Recognition of a hydrogenase formation chaperone by an antibody Fv

The target is a HypC/HybG/HupF family hydrogenase formation chaperone from the Parcubacteria group: MCLTLPKKVIEIKENSVIVENHDGARQELKTIVDLAIGDFVISQRGIIIEIMDIEQAKEILNILQEQGGTI

The starting binder is an antibody Fv: VH: QVQLLESGAELARPGASVKLSCKASGYESDIDFFQWVRQRPGQGLEWIGAIIYDIDFTRYSQKFKGKATLTADTSSSTASMQLSSLASEDSAVYYCARIYGKKDYWGQGTSVTVSS VL: DIQMTQSPSSLSASLGGKVTITCKANQDIRNHVAWYQHKPGKGPRLLIYYATRLASGISSRFSGSGSGRDYSFSISNLEPEDAATYYCLQYSIFPSTFGGGTKLEIK

Computed backbone of the complex, before any changes:
């Protein structure tokens, strides 16, 4: 399992997407899967390879909020 | 326009290994993402595995773990699948592909025949 | 591995008619289903992706629907060239999984 935090798709481009980390930082990632805005994703070395289960993503994000947002 | 060219037909004996190759050409190959699918005679399509070499990403169907080994050479945009311990049930047409999206690309298929 | 149960395994239909094929996943796959046409001697051809979207250059006679675990694929105004085997594919989680296929005959 990669040590990857949930990233939320906020913009879809033709060959990439913009995602937002739990701390609000944004980055552009290439993807091998079809995505929709609002999907939580798993990436490996700059490429989105899977969509994360939304309930699992919410659970992880809730844990991070309880720890004060420090990773 | 991506084109996938697979290696030629293989004839092998039980217990042997074969190595199939797939060369990508075309403008859209900035990610060396390759997938492999087979079809046994009279059977449906079976997904075997996928590789993105540059990011150390490899995934296998549970059925093909230990049977198939995927590698790739990004300098030549060539993927390879080694099939080991061949049995008659491994006789099939094997496709390399780049799938998941509005467009996908498939090789022409490589026939592997395992005969005693 | 996610299991995809495709039905029926075969069917026959008349020219100009309509057929519907279904796939059921054993967990939520979030519309990450594709539908393929496969004819002997040719590579598979993508028809539908993301459950409902037509692939490039594919006739609107092909359509897809569904959500969650339950997905359907339909062909309207059947033509002789539609005789083929059709497969669903889930690509939500690796490893990807094909359904068992549906052989369509045009009579």

The site spans target K30 to A36, D39, Q44, R45, I47 and I49 to I54, mostly strands and loops. Binder residues are marked HC (heavy chain) or LC (light chain) and numbered sequentially along each chain; unmarked residues are the target's. All structures are computed, and every verdict on binding comes from a predicted interface score, not a measurement. Each design is made from and compared with the best so far, the reference. Initially this is the starting Fv, which has no reliable pose and hence no assignable contacts.

Design 1 combines HC F57G, LC Y91I and LC F94Y. It is inferior by the score. Two aromatic rings are gone, but without a dependable pose their role is unclear.

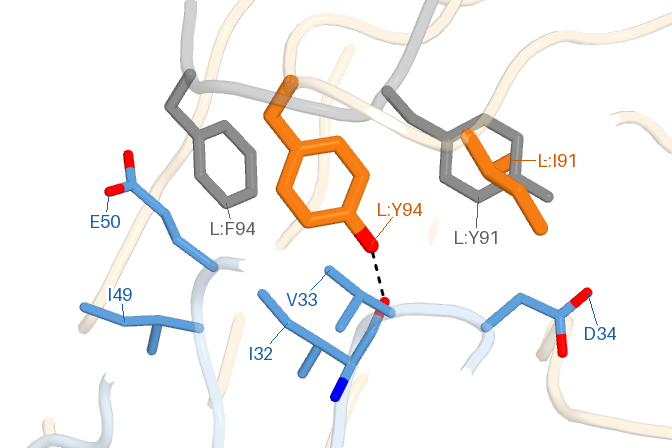
LC F94Y and Y91I near target I32, V33, D34, I49 and E50, with old side chains gray, new ones orange and target residues blue. The close-ups each come from a single predicted structure, whose polar contacts are dashed; the discussion ignores those that don't recur across predictions.

Design 2 carries HC D56N, LC Y91W and LC F94E. The predicted effect is negative, and the binding geometry remains uncertain.

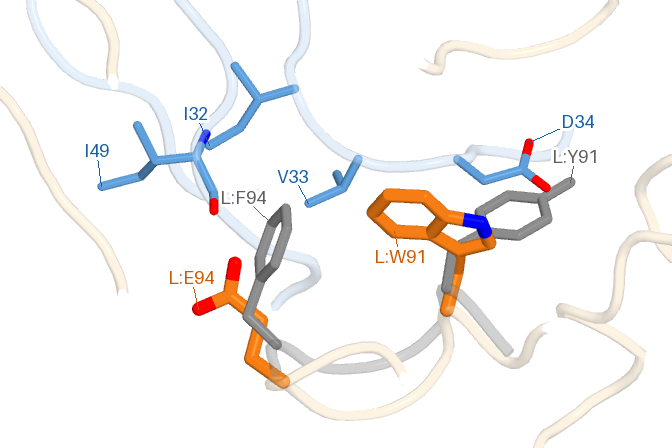
LC Y91W and F94E near target I32, V33, D34 and I49, with the old binder laid onto the new pose.

Design 3 changes the HC alone, with I55P, D56S and I99V. This set is predicted to be harmful, and no contacts are available to say why.

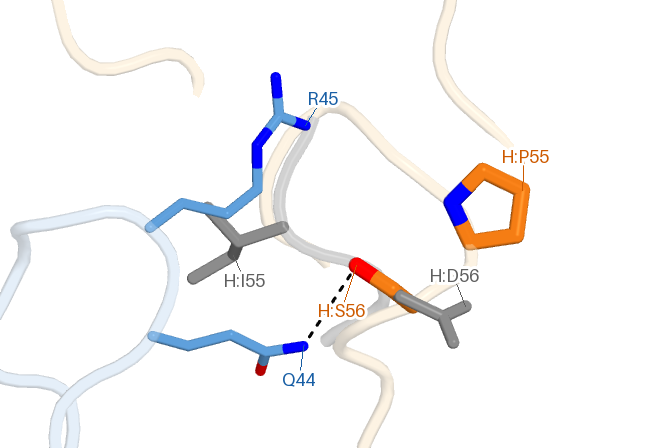
HC I55P and D56S near target Q44 and R45, with the old binder laid onto the new pose.

Design 4 places polar side chains in each HC loop through D30S, I55Q and I99E. It scores as inferior, again without a settled pose.

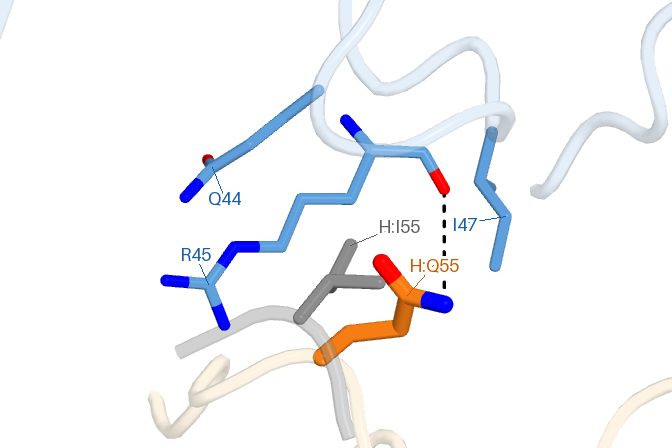
HC I55Q near target Q44, R45 and I47.

Design 5 introduces aliphatic residues with HC I31V, F57L and K102L. The predicted effect is negative, and the placement is too doubtful to interpret.

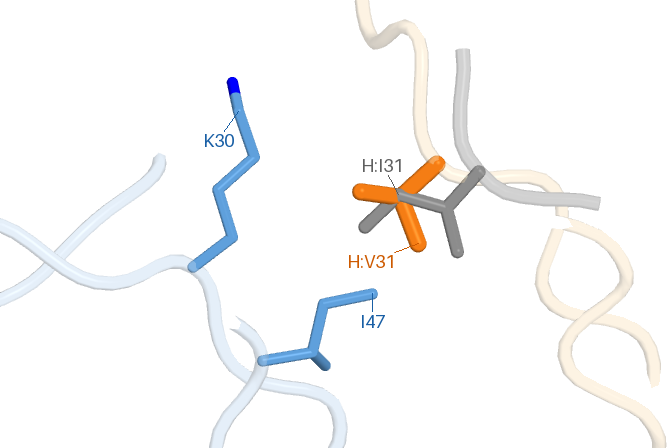
HC I31V near target K30 and I47.

Design 6 enlarges a ring with LC F94W. The mutation is predicted to be harmless, but the pose stays unresolved and the starting Fv remains the reference.

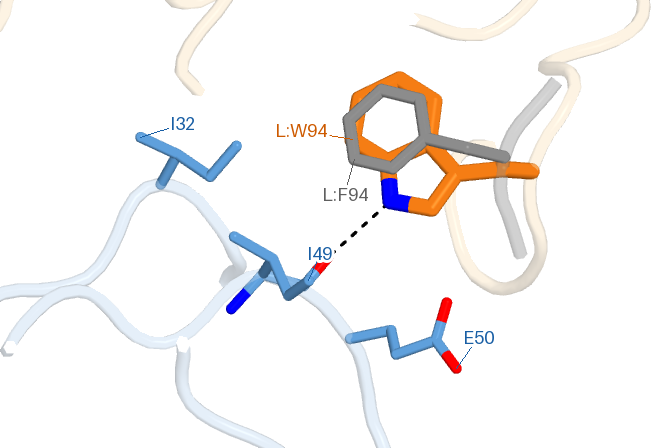
LC F94W near target I32, I49 and E50.

Design 7 brings together HC D56S, HC Y100L and LC F94Y. It is far superior by the score and becomes the reference. A definite pose appears: HC L100 and LC Y94 lie against I32, while HC S56 hydrogen-bonds to R45 and, through backbone, to Q44. Gathering nonpolar surface around I32 plausibly anchors the Fv. Only HC Y100L has not appeared in an inferior design, but none of these mutations is tested alone.

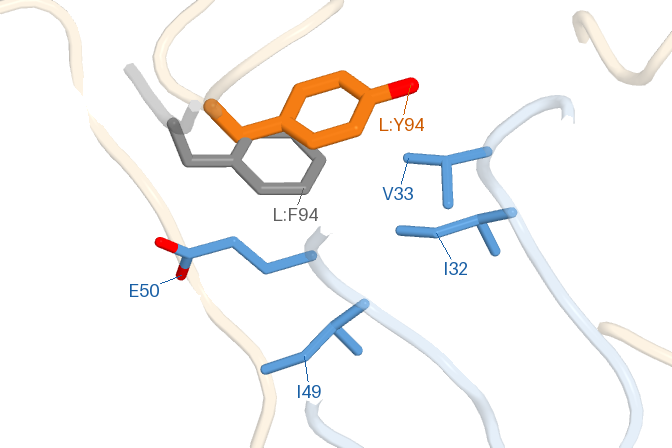
LC F94Y near target I32, V33, I49 and E50.

Design 8 makes HC F57Q, replacing a ring that rests on I32 and I49. It is predicted to destabilize the complex greatly, and the pose is no longer reliable. A flexible, polar amide is probably a poor substitute for a broad hydrophobic face against these isoleucines.

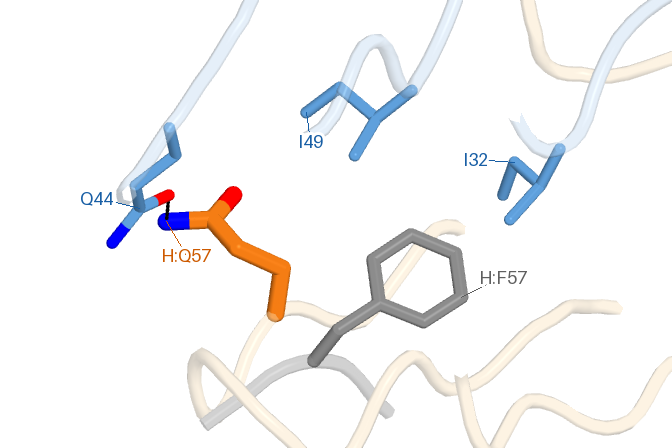
HC F57Q near target I32, Q44 and I49.

Design 9 combines LC R30L, Y50D and Y91D. In the reference, LC R30 forms a salt bridge with D53, both tyrosines contact D34, and LC Y91 also hydrogen-bonds to it. The predicted effect is strongly negative. LC D50 now puts its charge beside D34, LC D91 makes no lasting contact, and LC L30 meets I51. Added packing by LC H32 on I51 and LC S92 on V33 apparently cannot offset the lost polar bonds and likely repulsion.

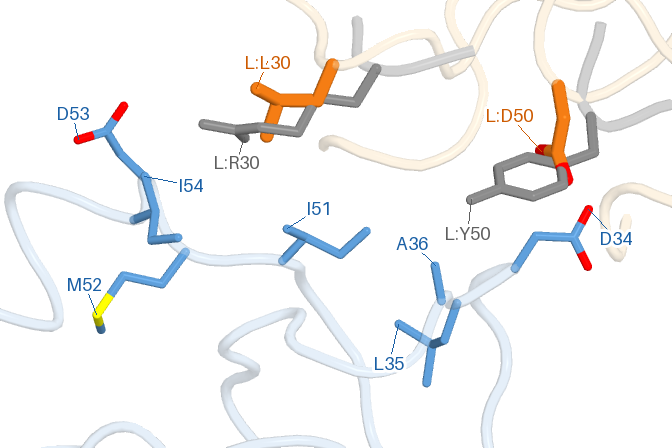
LC Y50D and R30L near target D34 to A36 and I51 to I54.

Design 10 carries HC I31L, F57L and R59M. HC I31 lies against K30, I32 and I47, HC F57 covers I32 and I49, and HC R59 only grazes I49. The design is far inferior by the score and loses its defined pose. Since the new residues are all hydrophobic, shape may matter as well as nonpolar character, though the blame cannot be apportioned.

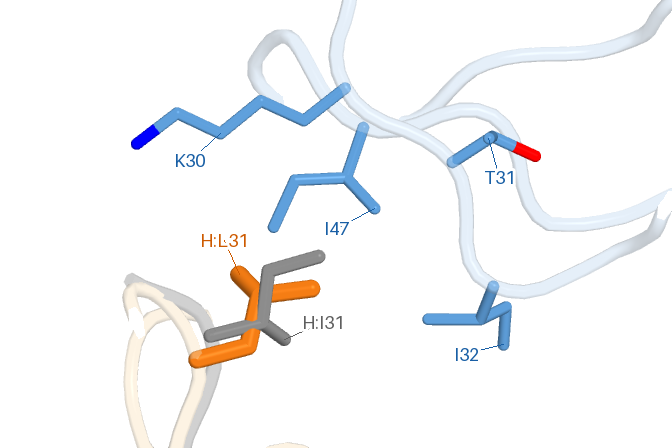
HC I31L near target K30, T31, I32 and I47.

Design 11 pairs HC F57I and LC R30N with the reversion HC L100Y. Both HC positions contact I32 in the reference, HC F57 also meets I49, and LC R30 pairs with D53. The set is predicted to be very harmful, and no trustworthy pose remains. Altered packing around I32 or the missing positive charge could each be responsible.

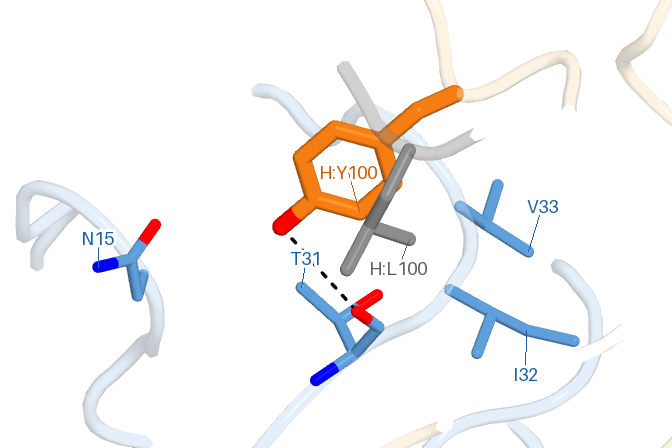
HC L100Y near target N15, T31, I32 and V33.

Design 12 makes LC H32R, where the histidine touches D34 and hydrogen-bonds to its backbone. This is predicted to stabilize the complex and gives a new reference. The arginine keeps that hydrogen bond, forms a salt bridge with D39 and lies along I51, so its length and charge seem to suit this acidic edge. LC R30 gains contact with I51 and the M52 backbone, and HC R59 pairs with E50, although HC I52 leaves I47 and LC Y94 leaves I32.

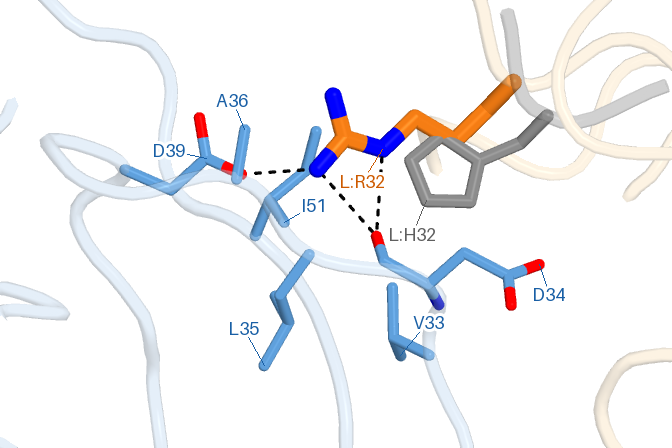
LC H32R near target V33 to A36, D39 and I51.

Design 13 makes LC S92L, at a serine that just brushes I51. The predicted effect is negative. Leucine makes no better contact, while LC R30 and R32 lose their packing on I51 and LC Y49 loses D34. The added bulk may displace neighbors that matter more.

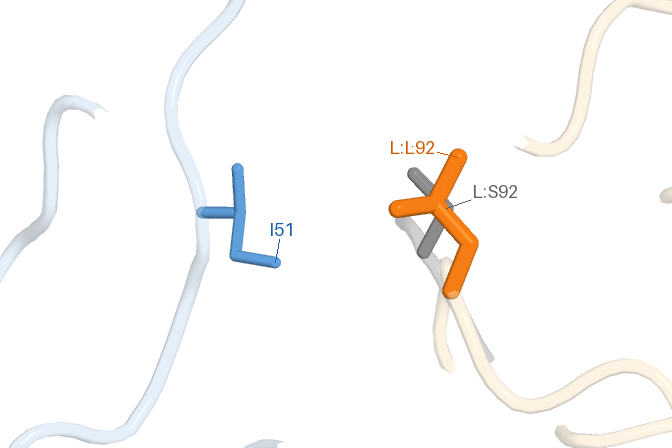
LC S92L near target I51.

Design 14 combines HC K103R, LC Y50F and LC Y91T. HC K103 has no persistent target contact; both tyrosines lie against D34, with LC Y91 hydrogen-bonded to it. The design is superior by the score and takes over as the reference. LC F50 contacts L35 as well as D34, LC T91 only skims V33 and D34, and HC R103 stays uninvolved. LC Y94 returns to I32 and hydrogen-bonds to its backbone, and HC I52 regains I47. Closer hydrophobic packing may outweigh the contacts lost, which include those of HC R59 and LC Y94 with E50 and of LC Y49 with D34.

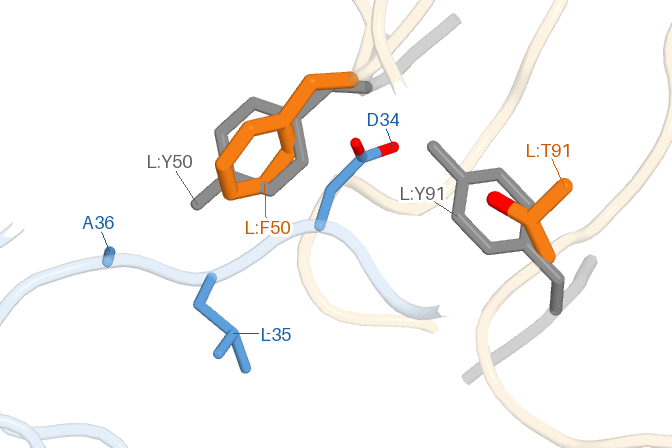
LC Y50F and Y91T near target D34, L35 and A36.

Design 15 makes LC Y94W, replacing the tyrosine that touches I32 and bonds to its backbone. The predicted effect is neutral, so the reference stands. Tryptophan still covers I32 but hydrogen-bonds to the I49 backbone, and HC R59 again pairs with E50. One aromatic hydrogen-bond donor apparently stands in for the other.

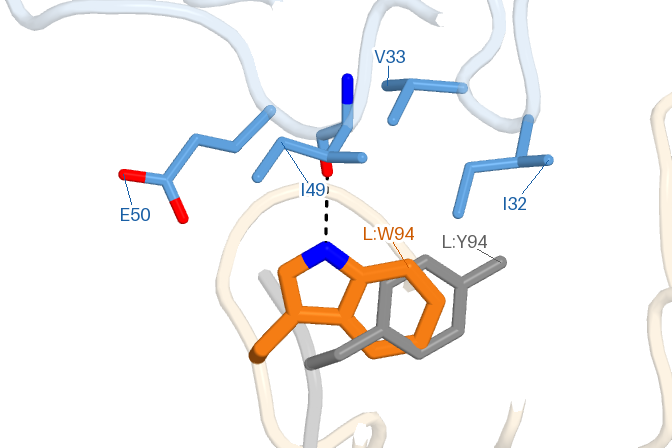
LC Y94W near target I32, V33, I49 and E50.

Design 16 makes the reversion LC F50Y, at the ring that spans D34 and L35. It is predicted to destabilize the complex. Tyrosine keeps D34 but loses L35, and LC R30 slips off I51, although LC R32 gains packing on D34. The hydroxyl seems to hinder the ring's fit, suggesting that LC Y50F contributes to the gain in design 14.

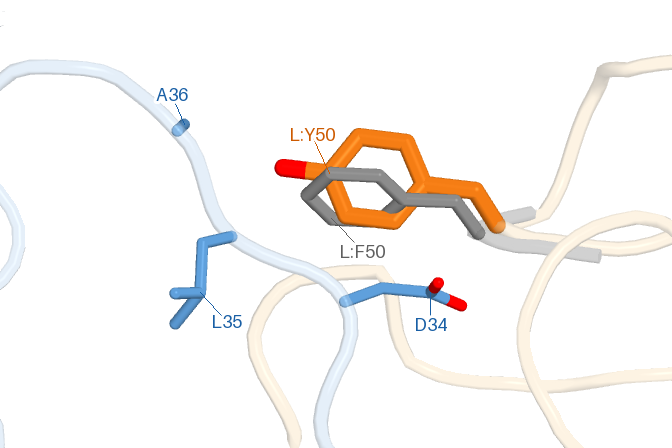
LC F50Y near target D34, L35 and A36.

Design 17 makes HC F33Q, at another ring resting on I32. The mutation is predicted to be harmful. Glutamine scarcely reaches I32, HC I52 loses I47, and LC Y94 loses its backbone hydrogen bond. A new salt bridge from HC K102 to E14 and contact between LC F50 and A36 do not appear to compensate for the looser hydrophobic cluster.

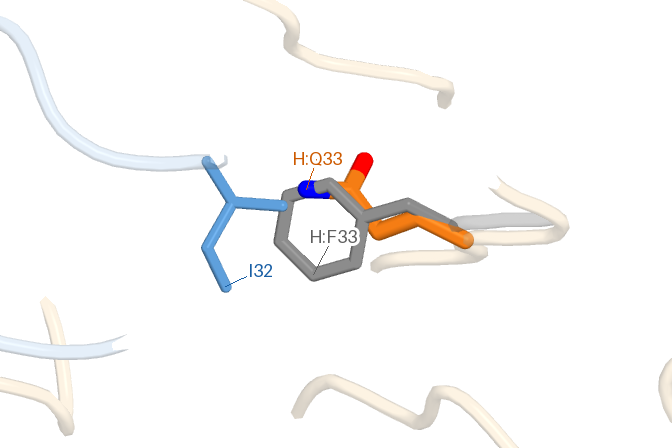
HC F33Q near target I32.

The best overall is design 14, far superior to the start by the score and with a confidently predicted interface. It carries HC D56S, Y100L and K103R with LC H32R, Y50F, Y91T and F94Y: VH: QVQLLESGAELARPGASVKLSCKASGYESDIDFFQWVRQRPGQGLEWIGAIIYDISFTRYSQKFKGKATLTADTSSSTASMQLSSLASEDSAVYYCARILGKRDYWGQGTSVTVSS VL: DIQMTQSPSSLSASLGGKVTITCKANQDIRNRVAWYQHKPGKGPRLLIYFATRLASGISSRFSGSGSGRDYSFSISNLEPEDAATYYCLQTSIYPSTFGGGTKLEIK

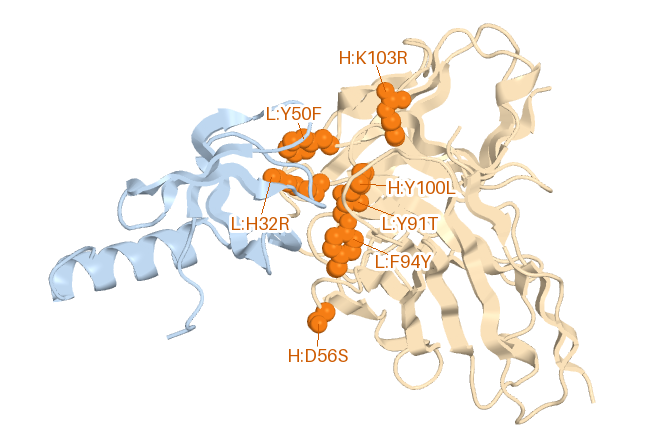
The final complex, with the target pale blue, the binder pale orange and side chains that differ from the start as orange spheres.

The predictions favor a binder that surrounds I32 with hydrophobic side chains and extends onto I47 and I49. HC I31, F33, I52, F57 and L100 do this, with the phenylalanines best supported by single mutations. LC 94 completes the cluster and accepts tyrosine or tryptophan, either of which can bond to target backbone. At the rim, HC D30 pairs with K30, and HC D54, I55 and S56 make backbone hydrogen bonds with Q44 or R45.

On the acidic side, the models favor long, positive side chains: LC R30 and R32 both pair with D39, lie along I51 and bond to target backbone. LC 50 prefers phenylalanine to tyrosine against D34 and L35, and LC 92 prefers serine to leucine. The predictions argue against glutamine in place of the rings around I32, added bulk at LC 92 and, on evidence from combined mutations only, aliphatic replacements for HC F57 or negative charge beside D34.